# Side-chain chemistry at a nanobody interface with a cysteine methyltransferase

A surface that mixes acidic and basic residues is a difficult one to bind, because a charge that suits one residue may repel its neighbour, and any polar group stripped of water needs a new partner. The cysteine methyltransferase of an Armatimonadota bacterium presents such a site: an arginine-rich helix followed by a loop bearing a tryptophan and a run of carboxylates.

Target sequence: MNLRDHAFDLVRQIPKGKVTSYGDIADALPGRIPARTVGQWMASCPEGVPWWRVVGRDGGLPIARRGPGLAEEQRRRLARERVHWTEDDRVDMARCRWLPP

Starting nanobody: EVQLVESGGGLVQAGGSLRLSCAASGFTISKYITYWYRQAPGKEREWVAAIRRTGGTSYADSVKGRFTISRDNSKNTVYLQMNSLKPEDTAVYYCNVLDLNGRLGPGDYWGQGTQVTVSS

Backbone model:
């Protein structure tokens, strides 16, 4: 199984209402994988992978840089899953962060 | 009791301007993210612009520099100023609010849409 497929399997494990950072995914993979590589994979992942549950370390939504409207779609999906948000419209990582096994 | 009412659509010649309004009742619009979307015949609905609770704005590439989203809290209304209109801007424009914290039930409300038609 390649690292990209391994990353997707980790993302599938993130529970509804929780999030994981790109760095947390990268750290759970074998080798030294940059967080930006995980970001590339999330922007082009297969159907059924809950890419919206992967966020920036500070709860921001850096997927905005990868295409128009992607951050807005991510907010919508996370709000439907009832994640907690800070007053600055970042995901509340203290309450919502989930670490891959 | 929660309502979004869109207005300001119509027929305009290319190069012209229109201002769309999204008036909210039953809630305070500044506590939510407000979006404009549009849907042209035979196409999927596409995002156009957003204004966040903080006042920060964002735009689709196809409208940057031509469209401006704004909010007037005293009128509980969000606007979309559309300048330099092109025939490809022809669409039904929808206002949508998103409740990040779920206080409006499922957290997602849409207006009925307003038609914008840009003739060449």
């Amino acid at each position: 199984m390649n690292l990209r497929d391994h990353a997707f399997d980790l993302v599938r494990q993130i529970p509804k209402g929780k999030v994981t950072s790109y760095g947390d995914i990268a750290d759970a993979l074998p080798g030294r994988i940059p967080a930006r590589t995980v970001g590339q994979w999330m922007a082009s992942c297969p159907e059924g992978v809950p890419w919206w549950r992967v966020v920036g370390r500070d709860g921001g939504l850096p997927i905005a840089r990868r295409g128009p409207g992607l951050a807005e779609e991510q907010r919508r999906r996370l709000a439907r899953e009832r994640v907690h948000w800070t007053e600055d419209d970042r995901v509340d990582m203290a309450r919502c962060r989930w670490l891959p096994p | 009791e929660v309502q979004l009412v869109e207005s300001g659509g119509g027929l305009v010649q290319a190069g012209g301007s229109l201002r769309l309004s999204c008036a909210a009742s039953g809630f305070t619009i500044s506590k939510y993210i407000t979006y404009w979307y549009r849907q042209a015949p035979g196409k999927e609905r596409e995002w156009v612009a957003a204004i966040r609770r903080t006042g920060g704005t964002s735009y689709a590439d196809s409208v940057k520099g031509r469209f401006t989203i704004s909010r007037d809290n005293s009128k509980n209304t969000v606007y979309l100023q559309m300048n330099s209109l092109k025939p490809e801007d022809t669409a039904v424009y929808y206002c949508n609010v998103l409740d990040l914290n779920g206080r409006l039930g499922p957290g997602d409300y849409w207006g009925q849409g307003t038609q914008v038609t840009v003739s060449s």

All structures and outcomes are computed rather than measured, with each effect drawn from a comparison of predicted interfaces. Numbering is sequential along each chain and follows no antibody scheme.

Initially, binder Tyr35, Trp47 and Ser58 meet target Glu72, while binder Tyr37, Asn96, Leu98 and Asp108 surround target Arg76. Binder Arg53 and Leu100 reach the target's loop. Each round makes replacements in the working design, the best nanobody so far.

## 1. Arg53His, Asn101Tyr and Asp108Tyr

The affinity of the Arg53His, Asn101Tyr and Asp108Tyr variant is estimated to be far below that of the starting design. Binder Arg53 originally forms a salt bridge with target Asp89, and binder Asp108 pairs with target Arg76 and Arg80, whereas binder Asn101 is peripheral. Losing these charges plausibly matters, but the variant cannot be placed reliably on the target.

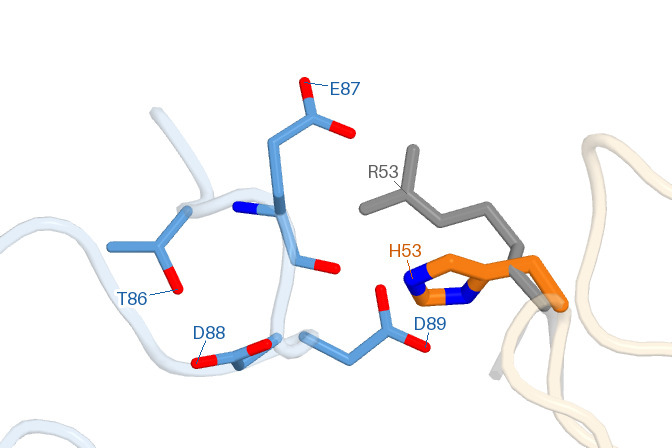
Arg53His laid onto the earlier pose, with the old side chain gray, the new one orange, and target Thr86, Glu87, Asp88 and Asp89 blue. The close-ups each come from a single predicted structure, whose polar contacts are dashed; the description keeps to bonds found in a majority of the models.

## 2. Ile33Leu, Leu100Lys and Asp108Ser

Together, Ile33Leu, Leu100Lys and Asp108Ser greatly reduce predicted affinity. Binder Ile33 only grazes the target, but Leu100 rests against target Trp85 and Asp89, and serine cannot reproduce the salt bridges of binder Asp108. No dependable binding geometry emerges, and the three effects cannot be separated.

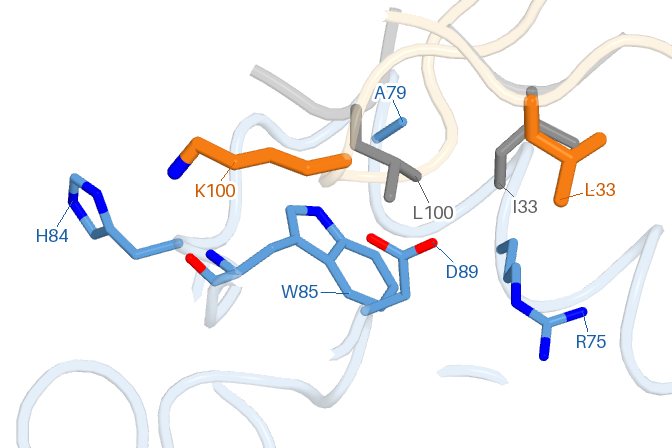
Leu100Lys and Ile33Leu laid onto the earlier pose, with target Arg75, Ala79, His84, Trp85 and Asp89.

## 3. Ile33Val

Ile33Val is expected to leave the nanobody binding much less tightly. The isoleucine, in CDR1, makes only marginal contact with target Arg75 and Asp89, yet shortening it by one carbon leaves the modelled complex uncertain. The contacts do not explain so large a loss.

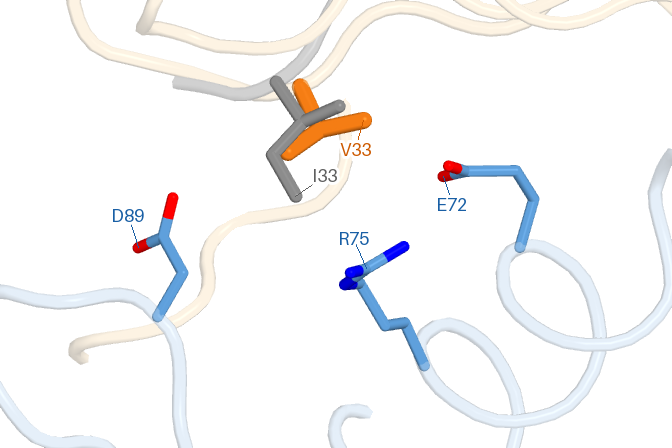
Ile33Val with target Glu72, Arg75 and Asp89.

## 4. Leu98Pro

The computed effect of Leu98Pro on binding, judged against the working design, is a large reduction. This CDR3 leucine lies across target Arg75, Arg76 and Ala79. Proline has less reach and restricts the backbone, either of which could explain why the variant finds no convincing placement.

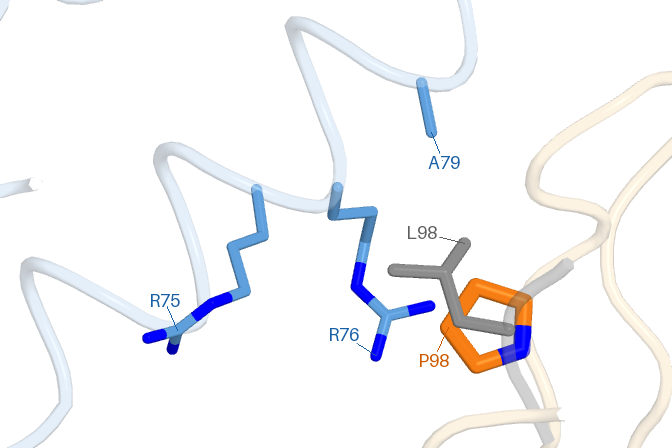
Leu98Pro laid onto the earlier pose, with target Arg75, Arg76 and Ala79.

## 5. Leu104Thr and Asp108Glu

If Leu104Thr and Asp108Glu are made, predicted binding stays about the same. In CDR3, Glu108 preserves the salt bridges to target Arg76 and Arg80, suggesting that either acid serves. Binder Thr104 brushes target Arg82, where leucine had no persistent contact. Binder Asn101 gains packing and a hydrogen bond with target Trp85, without net benefit, and the starting sequence remains the working design.

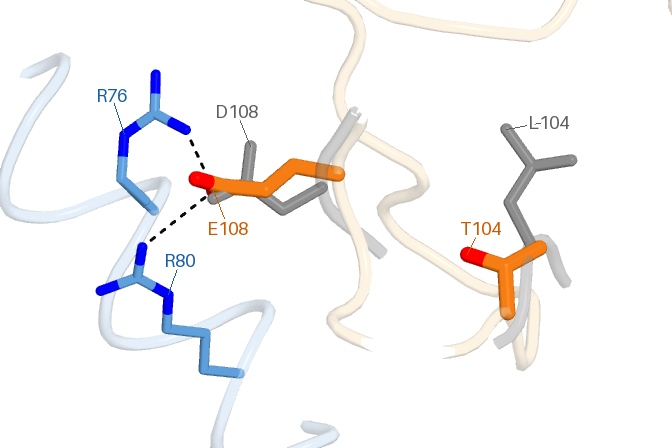
Asp108Glu and Leu104Thr with target Arg76 and Arg80.

## 6. Tyr35Phe

The Tyr35Phe variant's affinity is estimated to be lower than that of the working design. Either ring at this CDR1 position sits against target Glu72, and phenylalanine also reaches target Arg76. Since only the hydroxyl is removed, it probably suits these polar surroundings, although it shows no hydrogen bond to the target at this stage.

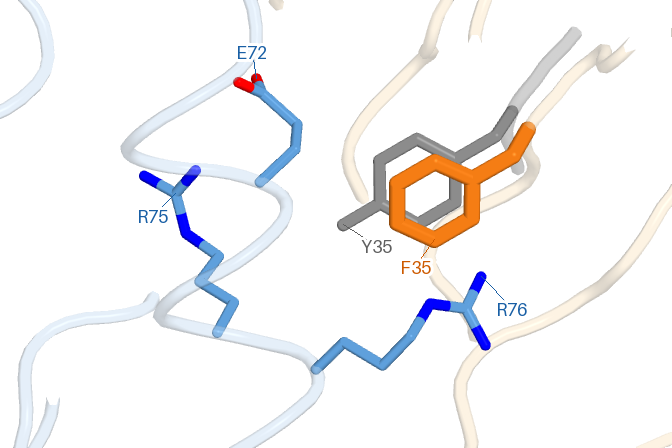
Tyr35Phe with target Glu72, Arg75 and Arg76.

## 7. Arg52Tyr, Thr54Ser and Asp108Glu

Arg52Tyr, Thr54Ser and Asp108Glu jointly enhance predicted affinity, and all three enter the working design. In CDR2, Arg52 holds a positive charge near target Arg75. Tyrosine instead packs against target Arg75 and Glu72 and hydrogen-bonds to the latter, which loses its bond to binder Ser58. Binder Ser54 remains peripheral, and Glu108 keeps a salt bridge only to target Arg80. Exchanging repulsion for packing is a likely explanation, though Arg52Tyr is not tested alone.

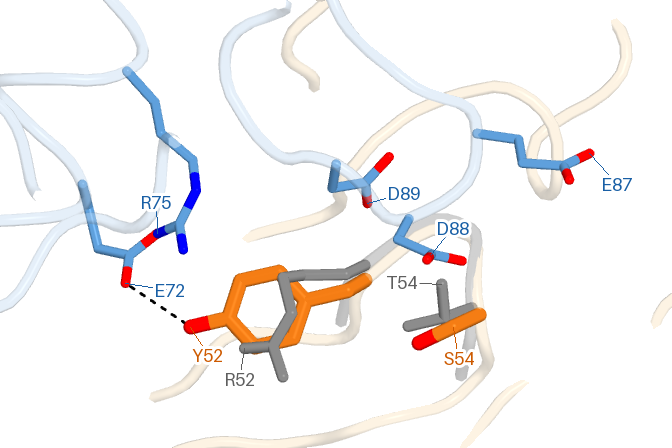
Arg52Tyr and Thr54Ser with target Glu72, Arg75, Glu87, Asp88 and Asp89.

## 8. Tyr52Ala and Leu98Tyr

Tyr52Ala and Leu98Tyr are predicted to leave the nanobody binding far less tightly. Alanine cannot supply the ring or hydroxyl that engages target Glu72 and Arg75, while tyrosine may be too bulky for the leucine's place against target Arg75 and Arg76. Without a trustworthy structure, both remain inferences.

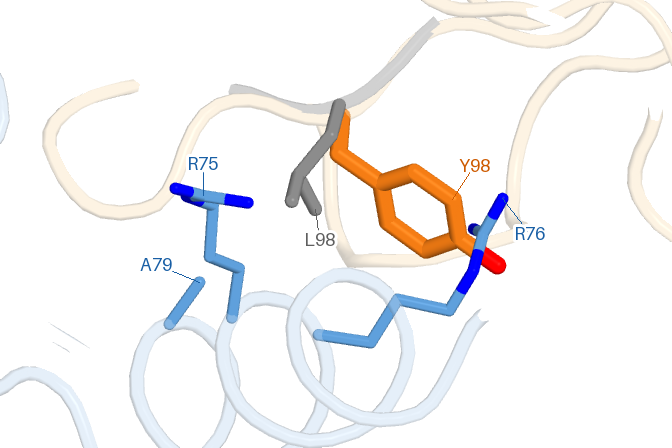
Leu98Tyr laid onto the earlier pose, with target Arg75, Arg76 and Ala79.

## 9. Ile33Val

Judged against the current working design, the modelled effect of Ile33Val on binding is an improvement, and it is carried forward. Valine gives up isoleucine's faint contacts with target Arg75 and Asp89. Elsewhere, binder Ser54 gains hydrogen bonds to target Asp89, binder Leu100 loses its packing there, and binder Leu98 regains target Ala79. The benefit therefore seems indirect. The same replacement is strongly unfavorable in round 3, so its effect depends on the surrounding sequence.

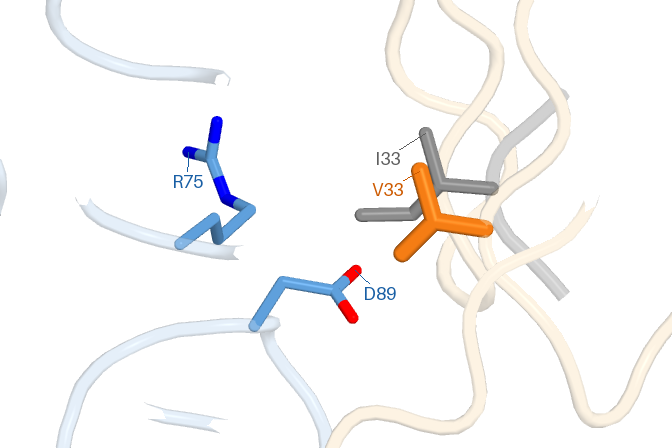
Ile33Val with target Arg75 and Asp89.

## 10. Tyr52Ile and Asn96His

If Tyr52Ile and Asn96His are introduced, predicted binding falls sharply. Binder Tyr52 now hydrogen-bonds to both Glu72 and Arg75 of the target, which an isoleucine side chain cannot do. Histidine may also disturb the bond from binder Asn96 to target Arg76. The variant's own contacts are too uncertain to assign the loss.

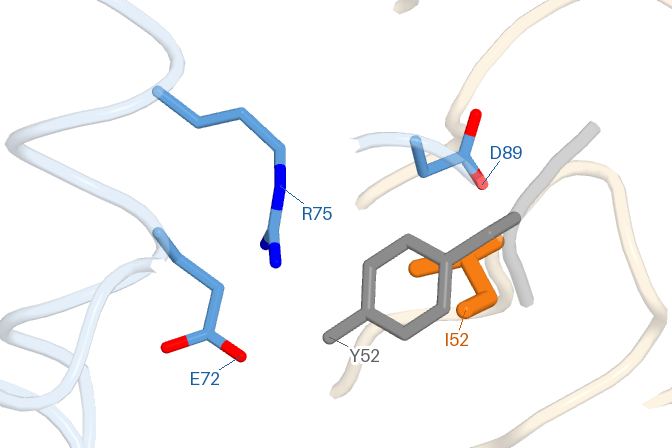
Tyr52Ile with target Glu72, Arg75 and Asp89.

## 11. Ser58Pro and Leu104Thr

With Ser58Pro and Leu104Thr, affinity is estimated to exceed that of the working design, and both are retained. Binder Pro58, like the serine, only skims target Glu72, and binder Thr104 comes lightly against target Arg82. Binder Ser54 gains packing with target Asp88. Proline may steady CDR2, a reading consistent with the neutral result when Leu104Thr appears in round 5, but neither replacement is isolated.

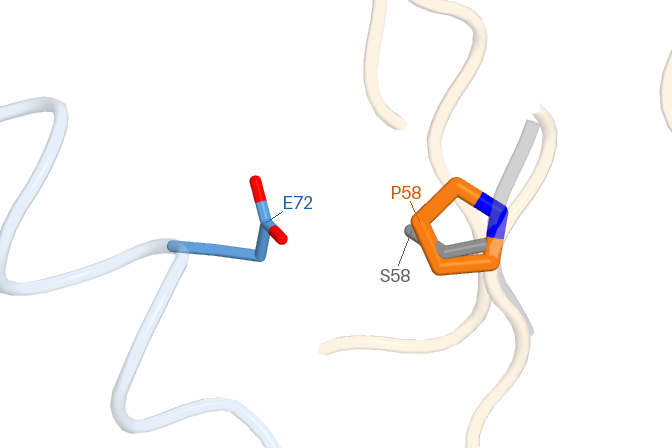
Ser58Pro with target Glu72.

## 12. Gly56Ser, Gly102Ser and Pro106Met

The combination of Gly56Ser, Gly102Ser and Pro106Met reduces computed affinity. Binder positions 56 and 106 have no lasting target contact before or after. The backbone hydrogen bond from binder Gly102 to target Arg82 disappears, perhaps because serine disfavors a conformation open to glycine. Binder Ser54 also loses its packing with target Asp88.

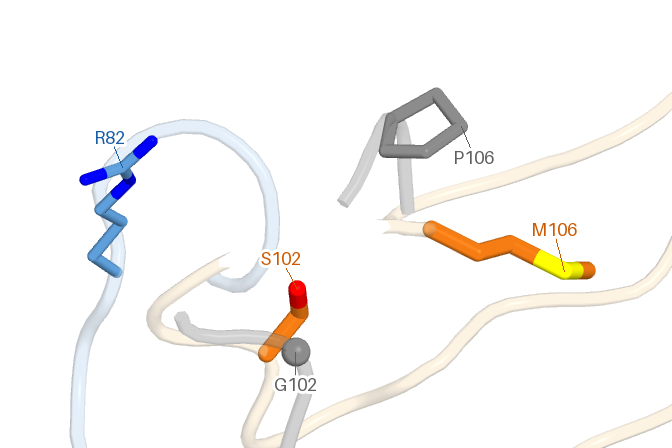
Gly102Ser and Pro106Met with target Arg82.

## 13. Arg53Ser, Thr104Glu and Glu108Asp

Arg53Ser, Thr104Glu and Glu108Asp are expected to leave binding much weaker. Binder Ser53 hydrogen-bonds to target Asp89 but lacks arginine's salt bridge and packing there, as well as its bond to the target's Thr86 backbone. Target Arg82 loses its contacts with binder positions 102 and 104, and target Arg75 its packing with binder Leu98. Because binder Asp108 retains the salt bridges, the other two replacements are the likelier causes.

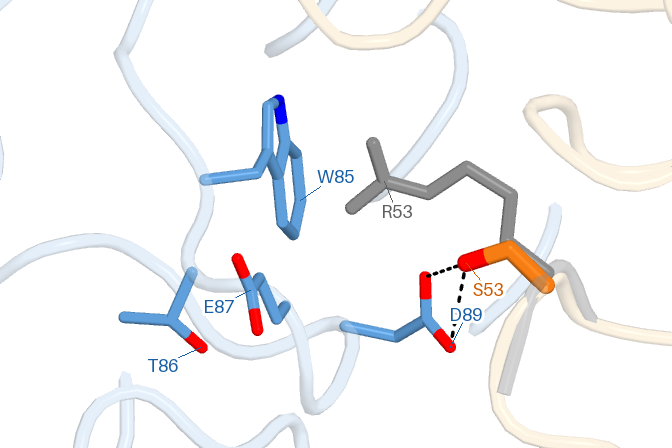
Arg53Ser with target Trp85, Thr86, Glu87 and Asp89.

## 14. Tyr35Asn, Ala50Lys and Ser54Asn

The predicted effect of Tyr35Asn, Ala50Lys and Ser54Asn is a large reduction in binding. By now binder Tyr35 both packs against and hydrogen-bonds to target Glu72, with binder Ala50 close by, while binder Ser54 fits against target Asp88 and Asp89. Removing the ring or enlarging either small residue could spoil this fit, but no reliable complex distinguishes these possibilities.

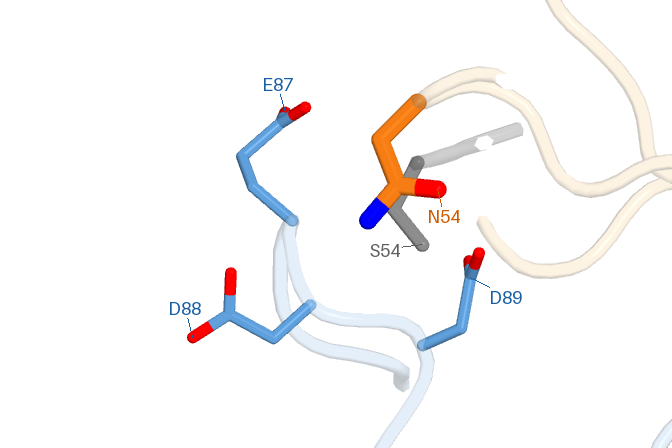
Ser54Asn with target Glu87, Asp88 and Asp89.

## 15. Tyr52Arg, Leu98Phe and Leu100Ile

If Tyr52Arg, Leu98Phe and Leu100Ile are made, modelled binding drops steeply. Binder Arg52 forms a salt bridge with target Glu72 but again brings like charge near target Arg75. Binder Phe98 exchanges target Arg75 for Arg80, while binder Ile100 keeps its packing and adds a backbone bond to target Trp85. The nanobody shifts, and its Arg53 and Ser54 lose contacts with the acidic loop, which may outweigh the gains.

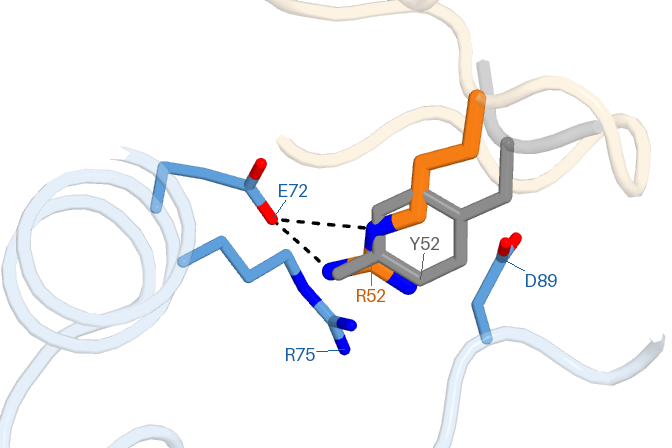
Tyr52Arg with target Glu72, Arg75 and Asp89.

## 16. Tyr35Trp

The Tyr35Trp variant's affinity is estimated to be far lower than that of the working design. Tryptophan still hydrogen-bonds to target Glu72 but packs against target Arg76 instead. Although binder Trp47 gains contact with target Pro68, binder Arg53, Ser54 and Leu98 lose packing with target Asp89, Asp88 and Arg76, respectively. The larger ring appears to unsettle the wider interface.

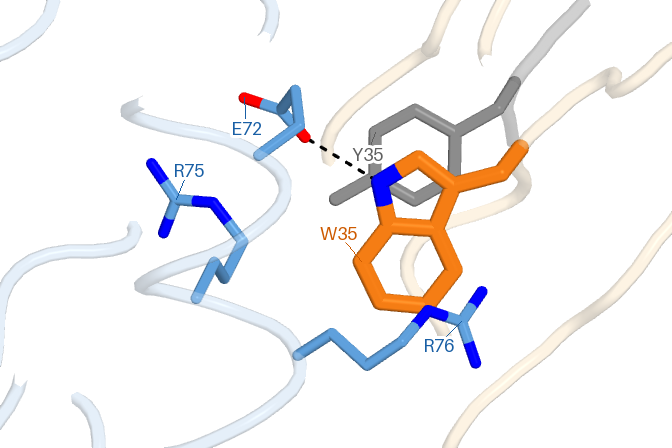
Tyr35Trp with target Glu72, Arg75 and Arg76.

## The resulting design and the preferences of the site

The best design is that of round 11, which carries Ile33Val, Arg52Tyr, Thr54Ser, Ser58Pro, Leu104Thr and Asp108Glu. Its interface is confidently modelled, and it is predicted to bind far better than the starting nanobody.

Final sequence: EVQLVESGGGLVQAGGSLRLSCAASGFTISKYVTYWYRQAPGKEREWVAAIYRSGGTPYADSVKGRFTISRDNSKNTVYLQMNSLKPEDTAVYYCNVLDLNGRTGPGEYWGQGTQVTVSS

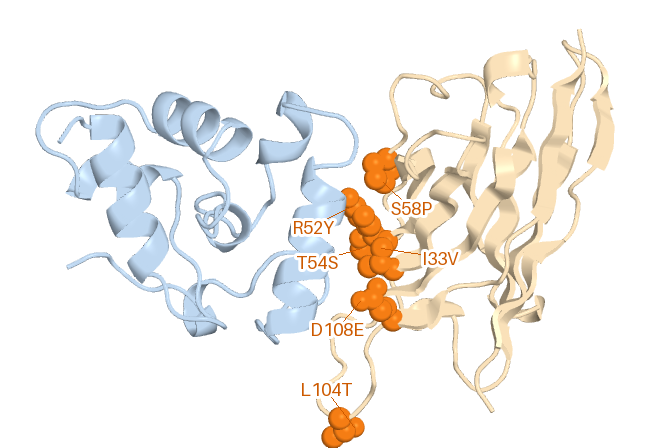
The whole final complex, with the target pale blue, the binder pale orange and the side chains that differ from the start as orange spheres.

Along the helix, the predictions favor tyrosines at binder positions 35 and 52, offering uncharged packing and hydrogen bonds around target Glu72 and Arg75. They also favor leucine at binder position 98 and either acid at 108, facing target Arg76 and Arg80, with binder Tyr37 and Asn96 supplying further hydrogen bonds. Along the loop, they favor binder Arg53 and a small polar residue at 54 against target Asp89, an aliphatic side chain at binder position 100 against target Trp85, and binder Gly102 beside target Arg82. Several of these preferences rest on grouped replacements, and binder Val33 helps only after the changes of round 7.

The predictions disfavor phenylalanine or tryptophan at binder position 35 and proline at 98. Less directly, they argue against an aromatic ring at 98, a positive charge at 52, and the removal of the charges at 53 and 108.